Q: The target is an ATPase from Flavobacteriaceae: MEQKTKIKAEEGKQELLITREFNLPVESLYKAYKDKELFAKWMGTNLLDFEFKEYGKYHFETRSPTGDLMFSGKGAFHSLIPNKMIVRTFEMDVFSLPPQLEFLNFKAITGEKSILTMHIIFKSAEIRNELLKKPFTIGFDLAHHRLEAIMNTNK
The starting minibinder is: MKYRKKIEKLMKNYEEKYRKVKKIVDEILDILEEKEGEEADELIQKLMMISFLYILYDPEPEIVKKELKKLLKEVKEKLQ

A model of the two together, with the target as the first chain:
Amino acid sequence: MEQKTKIKAEEGKQELLITREFNLPVESLYKAYKDKELFAKWMGTNLLDFEFKEYGKYHFETRSPTGDLMFSGKGAFHSLIPNKMIVRTFEMDVFSLPPQLEFLNFKAITGEKSILTMHIIFKSAEIRNELLKKPFTIGFDLAHHRLEAIMNTNK
Amino acid sequence: MKYRKKIEKLMKNYEEKYRKVKKIVDEILDILEEKEGEEADELIQKLMMISFLYILYDPEPEIVKKELKKLLKEVKEKLQ
């Protein structure tokens, strides 16, 4: 598996740009983020809340077999443009990081290929740099590889 | 030791996966078990997260081993 996720983190900035190309139509890529059951499947999480609408809440978590909280994410949707954009807040409970604002832009490259550009705004450059110290890039890429596999298997 | 038990608890029902990376994980843990402080805590958090991603996404072991080798290098540079 090749890592397709590209990250741009300009020094001293409190922002991050993440891009990844997919062998999926843009409608399929967007659907994977919109559909409760698909989102839970490719993220590998249990959804506690998932209201895909303006100001809707979302909350997911994954626990070990013995019940320990291993990962949790939550936030709110703000702006949703079908097949083009999701704006949301995102907060990870397990790392004690404050909320971040995420602009997800979906664009068709061809009828069968698309690109996700995620622009993330953090509270500070220090908070961004703390996130970059974690193995989040490989986690992001693994999750999206699974997304691509799931959406293509349904053909 | 407390870190080793945390990793074993995480991997409890995933023995085959754990076996494929156990040597590298044990080497990291051998260094970390004697250390305390914020830097050691951050490094163990990285180990826990990489182990969790292995369980969650079931990638090819080579991908996980690559990340673990990077972590082992960091552990040696910062704590030895």

A: All structures and outcomes here come from prediction, and no binding has been measured.

Q: Binder M49, in helix 3, rests against target F95 and P135. Is M49Y predicted to favour binding?

A: No, it is predicted to be unfavourable, and the parent sequence stays. The mutant cannot be placed reliably on the target. A rigid ring may fit less easily than flexible methionine in these particular surroundings.

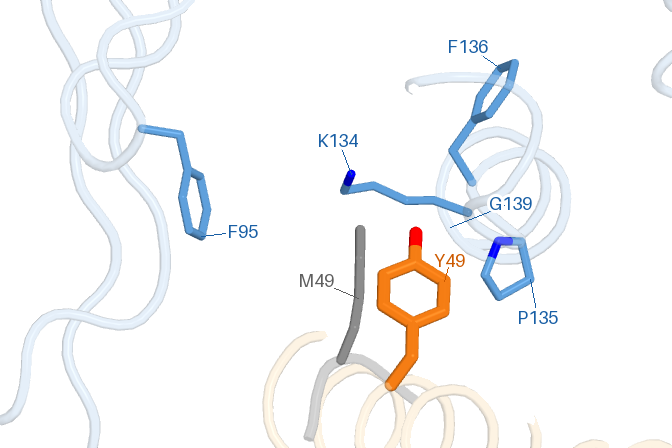
Binder M49Y near target F95, P135 and F136, with the old side chain gray, the new one orange and target residues blue. Throughout, dashed lines are the polar contacts of just the one model drawn; the text goes by what most predictions agree on, which may be fewer bonds.

Q: Binder E67, in helix 4, lies against target I138. How does E67D affect predicted binding?

A: Negatively, so it is dropped. The binding position becomes uncertain. Aspartate keeps the charge but is a carbon shorter, so glutamate's reach toward the isoleucine may matter.

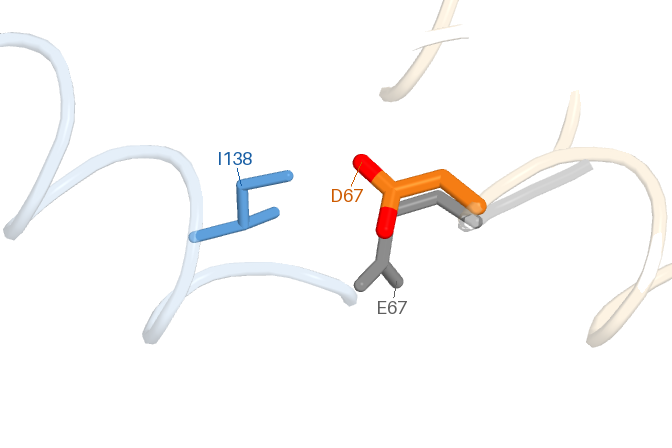
Binder E67D beside target I138, with the mutant overlaid on the parent's pose.

Q: Binder N13, in a loop, grazes target P65. Binder L56, in helix 3, touches target G44, and its backbone hydrogen-bonds to target R146. Do N13F and L56F together reduce predicted affinity?

A: Yes, they reduce it, and neither is kept. No dependable complex emerges. Either new ring could crowd the interface, but this mutant cannot separate their effects.

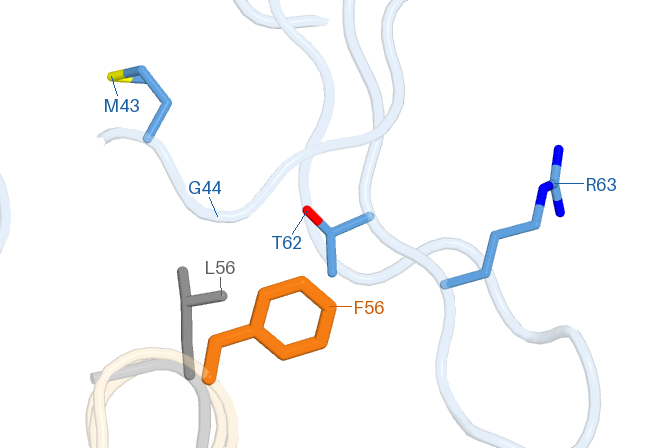
Binder L56F near target M43, G44, T62 and R63, with the mutant overlaid on the parent's pose.

Q: Next come E33D, M49Y and L53A. Binder E33 has no lasting target contact, M49 touches target F95 and P135, and binder L53 covers target G139. Would one expect weaker binding than the parent sequence's?

A: No, comparable binding is expected, and the parent stays. Y49 meets target P135, I138 and G139, while A53 only brushes target L142. Binder K46 gains target P135, and binder I50 shifts from that proline to target I138. Alanine may leave room for tyrosine, though E33D changes too.

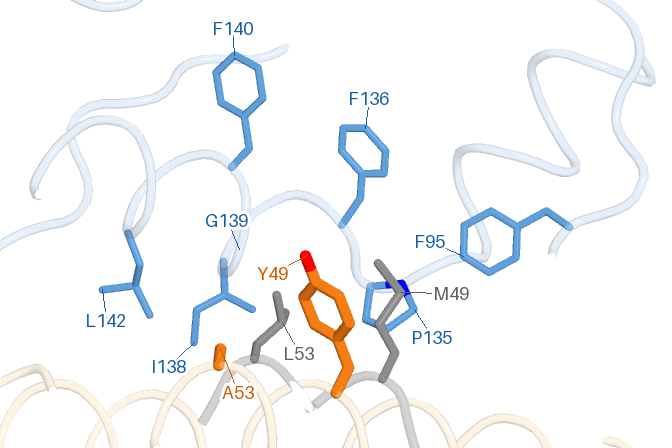
Binder M49Y and L53A near target P135, I138, G139 and L142.

Q: Binder F52, in helix 3, sits against target T62 and M70. With F52I, which direction does predicted binding move?

A: Downward, so phenylalanine stays. The mutant has no well-defined placement. Isoleucine is also hydrophobic, but its short, branched shape probably cannot cover the surface that a flat ring does.

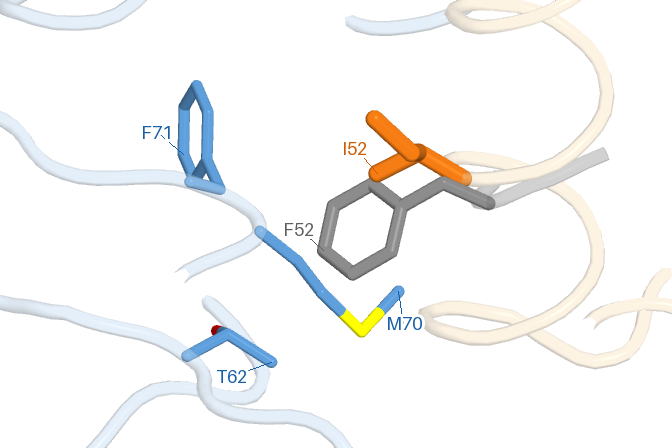
Binder F52I near target T62, M70 and F71.

Q: Binder K46, in helix 3, hydrogen-bonds to the backbone of target K133. Does K46H make predicted binding worse or better?

A: Worse, and it is discarded. The modelled complex is unreliable. Histidine can donate a hydrogen bond, but its stiff ring may suit this spot poorly.

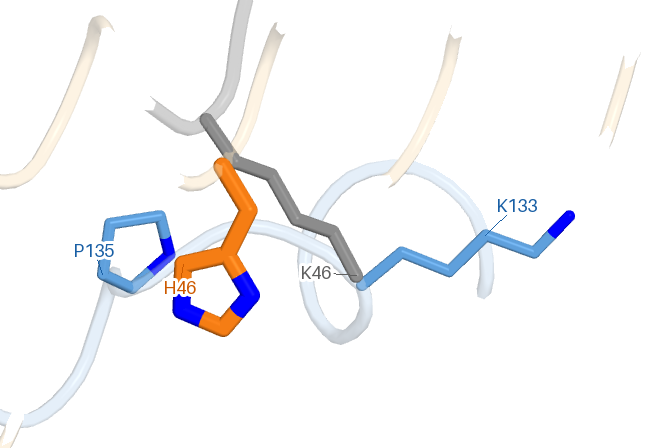
Binder K46H near target K133 and P135.

Q: Binder N13 and M48 lightly touch target P65 and M70 respectively, and binder K46 bonds to the target K133 backbone. Is combining N13E, K46N and M48R predicted to be favourable?

A: Yes, favourable, and all three enter the parent sequence. N46 keeps the backbone bond and adds target P135, so a positive charge seems unnecessary there. R48 lies more fully against target M70, E13 skims target P65 and T66, and binder F52 gains target R63. Arginine's long stem may cover the methionine well, but the credit belongs to the group.

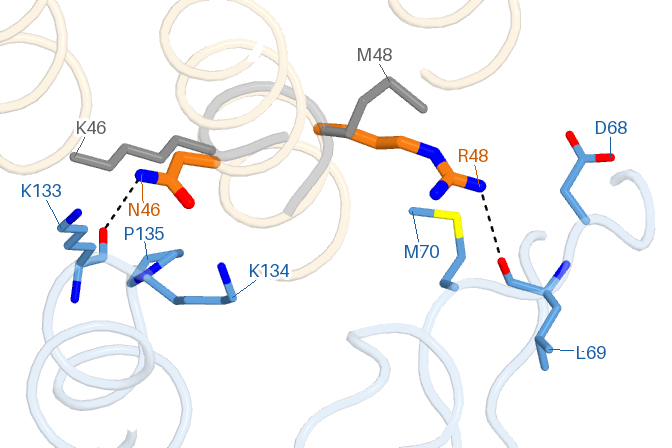
Binder K46N and M48R near target L69, M70, K133 and P135.

Q: Back to binder E67, which touches target I138. How does E67K affect predicted binding?

A: Very negatively, so it is dropped. No trustworthy arrangement is found. Lysine has length but reverses the charge. Together with E67D, this suggests that both reach and negative charge matter, although the isoleucine contact does not explain a charge preference.

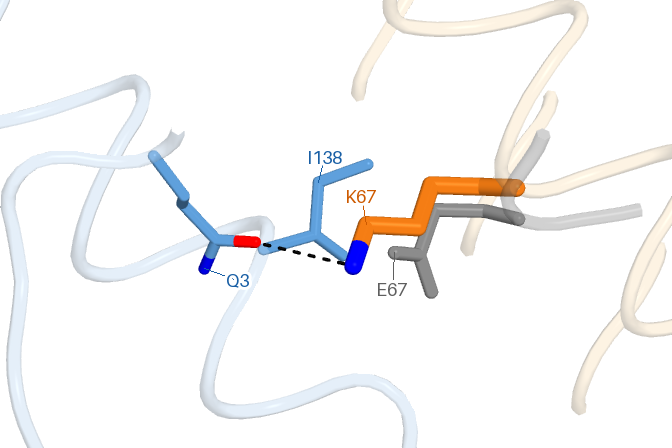
Binder E67K near target Q3 and I138.

Q: Binder V64, in helix 4, makes no consistent target contact. Does V64I reduce predicted affinity?

A: No, it raises it, and I64 joins the parent sequence. It makes no consistent contact either, so the interface offers no explanation. The extra carbon might improve packing within the binder.

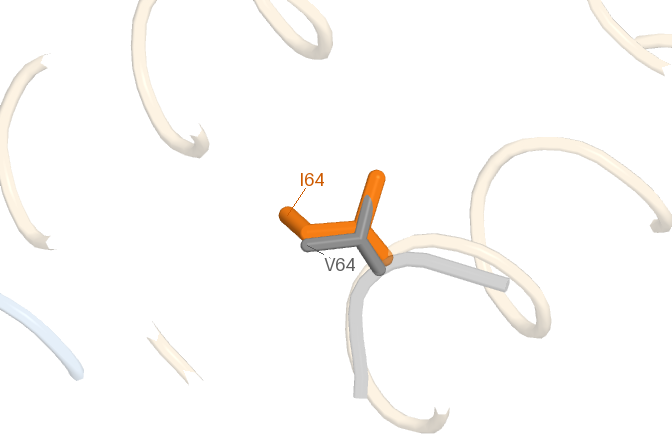
Binder V64I, with no target residue near enough to draw.

Q: Binder I24, in helix 2, also lacks a stable target contact. Would one expect I24V to bind less well than the parent sequence?

A: No, similar binding is expected, and I24 stays. Valine likewise remains clear of the target, and losing one carbon here appears tolerable.

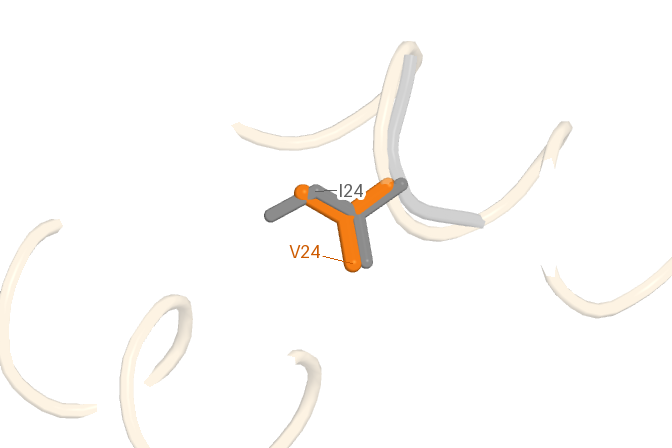
Binder I24V, with no target residue within drawing range.

Q: In the parent sequence, the backbone of binder L56 hydrogen-bonds to target R146. Which way does L56F alone move predicted binding?

A: Downward, so leucine stays. The ring contacts target G44 and R146, but that backbone bond is no longer seen. Binder Q45 gains target F95, while binder N46 loses its bond to target K133. The bulkier side chain may nudge helix 3 out of position.

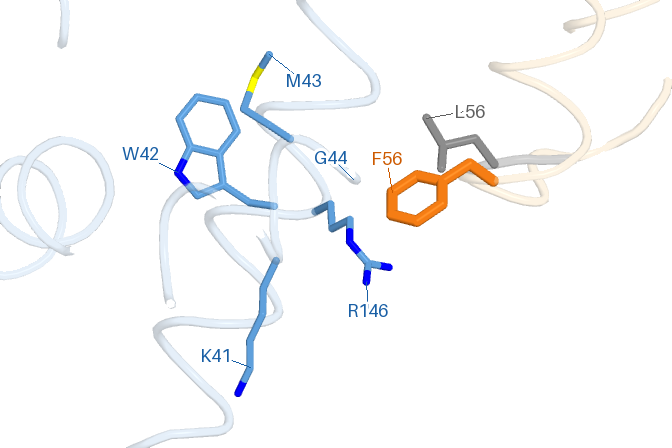
Binder L56F near target M43, G44 and R146.

Q: Now E42T, R48A, L53Q and Y57M, all in helix 3. Binder E42 sits near the like-charged target E130, binder R48 touches target M70, and binder L53 covers target G139. Binder Y57 bonds to the target M43 backbone and contacts target L142, A143 and R146. Is predicted binding worse or better?

A: Much worse, and none is kept. The mutant finds no convincing placement. Any relief of charge repulsion is presumably outweighed by shortening arginine, making position 53 polar and losing tyrosine's ring and hydroxyl. Their shares are unknown.

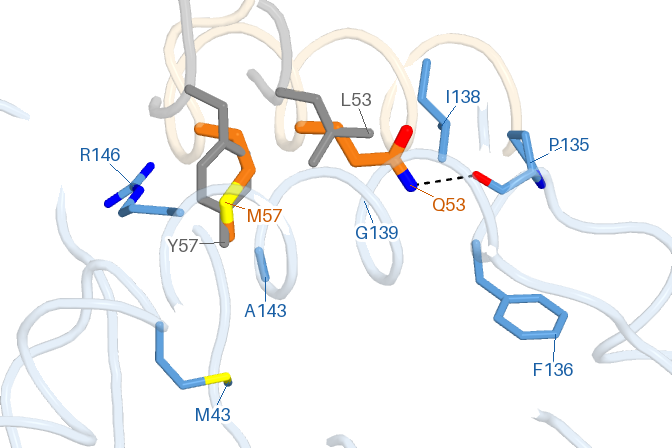
Binder Y57M and L53Q near target M43, G139, A143 and R146.

Q: Binder Y14 leans on target P65, and binder E67 on target I138. Binder L56 and Y57 hydrogen-bond to target R146 and M43 respectively. Are Y14W, L56F, Y57E and E67Q together predicted to be favourable?

A: No, strongly unfavourable, so the parent sequence stays. Its mutant's position on the target is unresolved. L56F already lowers predicted binding alone, and Y57E puts a charge beside nonpolar target L142 and A143, which may add to the cost.

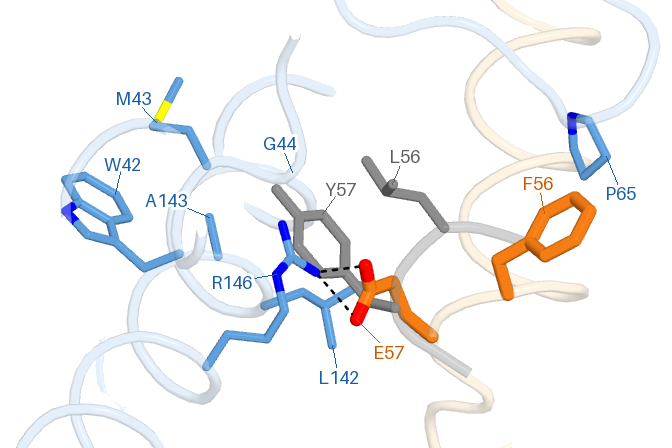
Binder Y57E and L56F near target M43, G44, L142 and R146.

Q: Binder E15, E33 and K78 have no regular target contacts, while M49 touches target F95 and P135. How do E15P, E33D, M49Y and K78E affect predicted binding?

A: Positively, and all four are carried forward. Y49 contacts target V94, F95 and P135, while the other three stay off the target. Binder K9 forms a salt bridge with target D68, binder L10 reaches target M70, and binder L53 adds target I138, although binder N46 loses its bond to target K133. Tyrosine's value apparently depends on the surrounding sequence, and no single substitution can be credited.

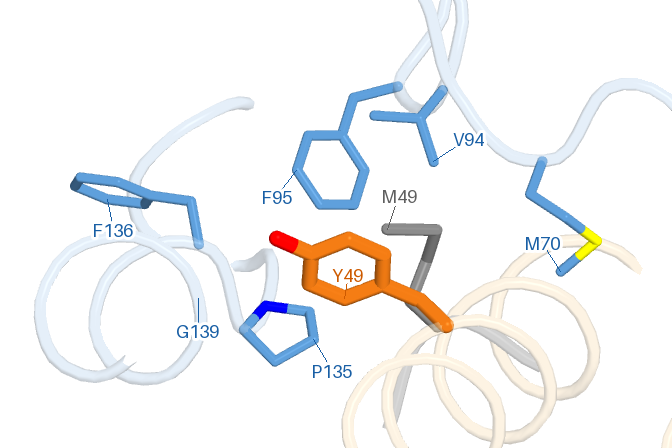
Binder M49Y near target V94, F95 and P135.

Q: Binder Y14, in a loop, rests on target P65, and binder I44, in helix 3, has no persistent target contact. Do Y14N and I44F reduce predicted affinity?

A: No, they raise it, and both join the parent sequence. N14 only grazes target P65, and F44 stays off the target. Binder I55 now meets that proline and binder F52 gains target S64, while binder Y49 leaves target F95. The pair may let helix 3 settle closer to this target loop.

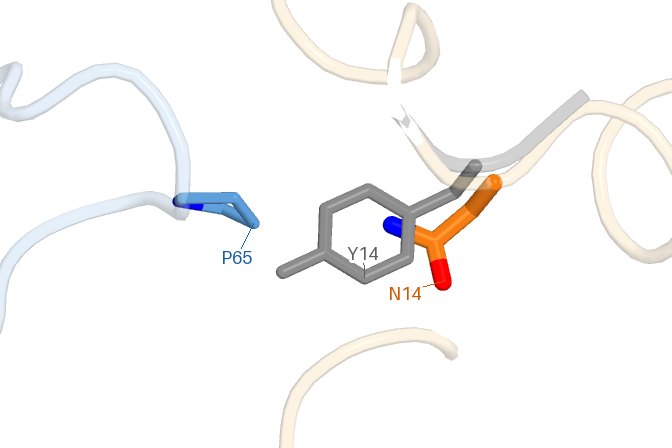
Binder Y14N beside target P65.

Q: Binder K9 pairs with target D68, and binder L53 contacts target I138, G139 and L142. Binder L56 touches target G44 and T62 and bonds to target R146, while binder E60 brushes target M1. Would one expect weaker binding with K9L, L53S, L56K and E60Y?

A: Yes, far weaker binding is expected, and all are dropped. L9 touches target T66 but cannot form the salt bridge, and S53 scarcely reaches leucine's former partners. K56 touches target G44 and bonds to its backbone, giving up target T62 and R146. Binder Y60 gains target M1 and binder Y49 regains target F95, while binder I55 loses target P65. The gains probably cannot repay the lost charge pairing and nonpolar cover.

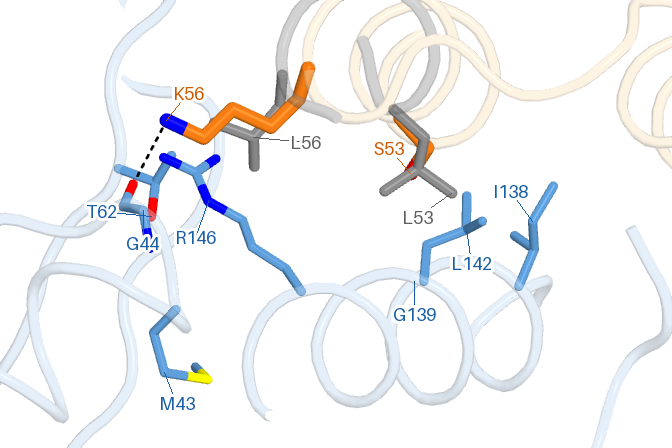
Binder L56K and L53S near target G44, T62, G139 and L142.

Q: Binder I24, G37 and K69 lie in helix 2, a loop and helix 4, none in steady contact with the target. Which way do I24V, G37N and K69R move predicted binding?

A: Essentially nowhere, so the parent sequence stays. The new residues also stay off the target, which fits the flat result.

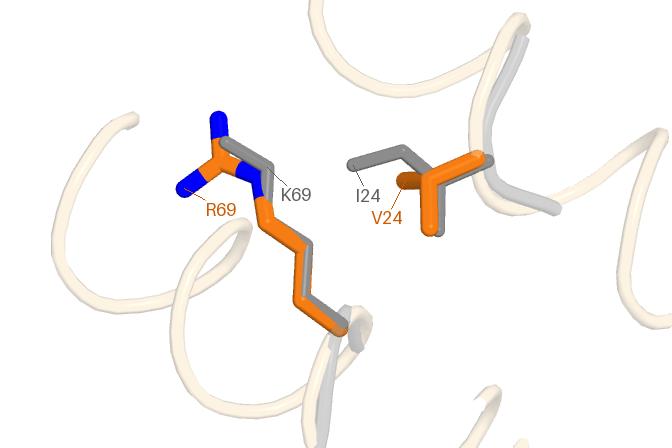
Binder I24V and K69R, with no target residue close enough to show.

Q: Which design comes out best overall?

A: The one carrying N13E, Y14N, E15P, E33D, I44F, K46N, M48R, M49Y, V64I and K78E. It is predicted to bind far better than the start, with a confidently modelled interface: MKYRKKIEKLMKENPEKYRKVKKIVDEILDILDEKEGEEADELFQNLRYISFLYILYDPEPEIIKKELKKLLKEVKEELQ

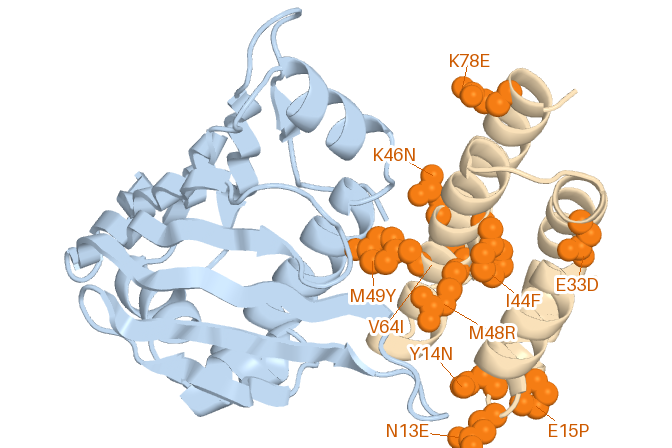
The final complex, with the target pale blue, the binder pale orange and side chains that differ from the start as orange spheres.

Q: What does this target want from a binder?

A: The predictions favour a largely nonpolar face on helix 3. They prefer an aromatic ring at binder 52, spanning target T62 to S64, M70 and F71, and leucine over phenylalanine at binder 56, beside target G44. Binder L53 covers target I138, G139 and L142, while binder Y57 combines nonpolar contact with a hydrogen bond to the target M43 backbone, though neither is changed alone. Binder N46, I50 and Y49 meet target P135, with tyrosine suiting only some sequence backgrounds.

Around that face, the best model has binder K9 pairing with target D68, and binder R48 lying along target M70 and bonding to the target L69 backbone. Glutamate is favoured at binder 67, and isoleucine at binder 64 despite its lack of steady target contact.

In the binder, the predictions argue against histidine at 46, isoleucine at 52, phenylalanine at 56, and aspartate or lysine at 67. Less certainly, since the evidence comes from combined substitutions, they disfavour polar residues at 53 and replacing the tyrosine at 57.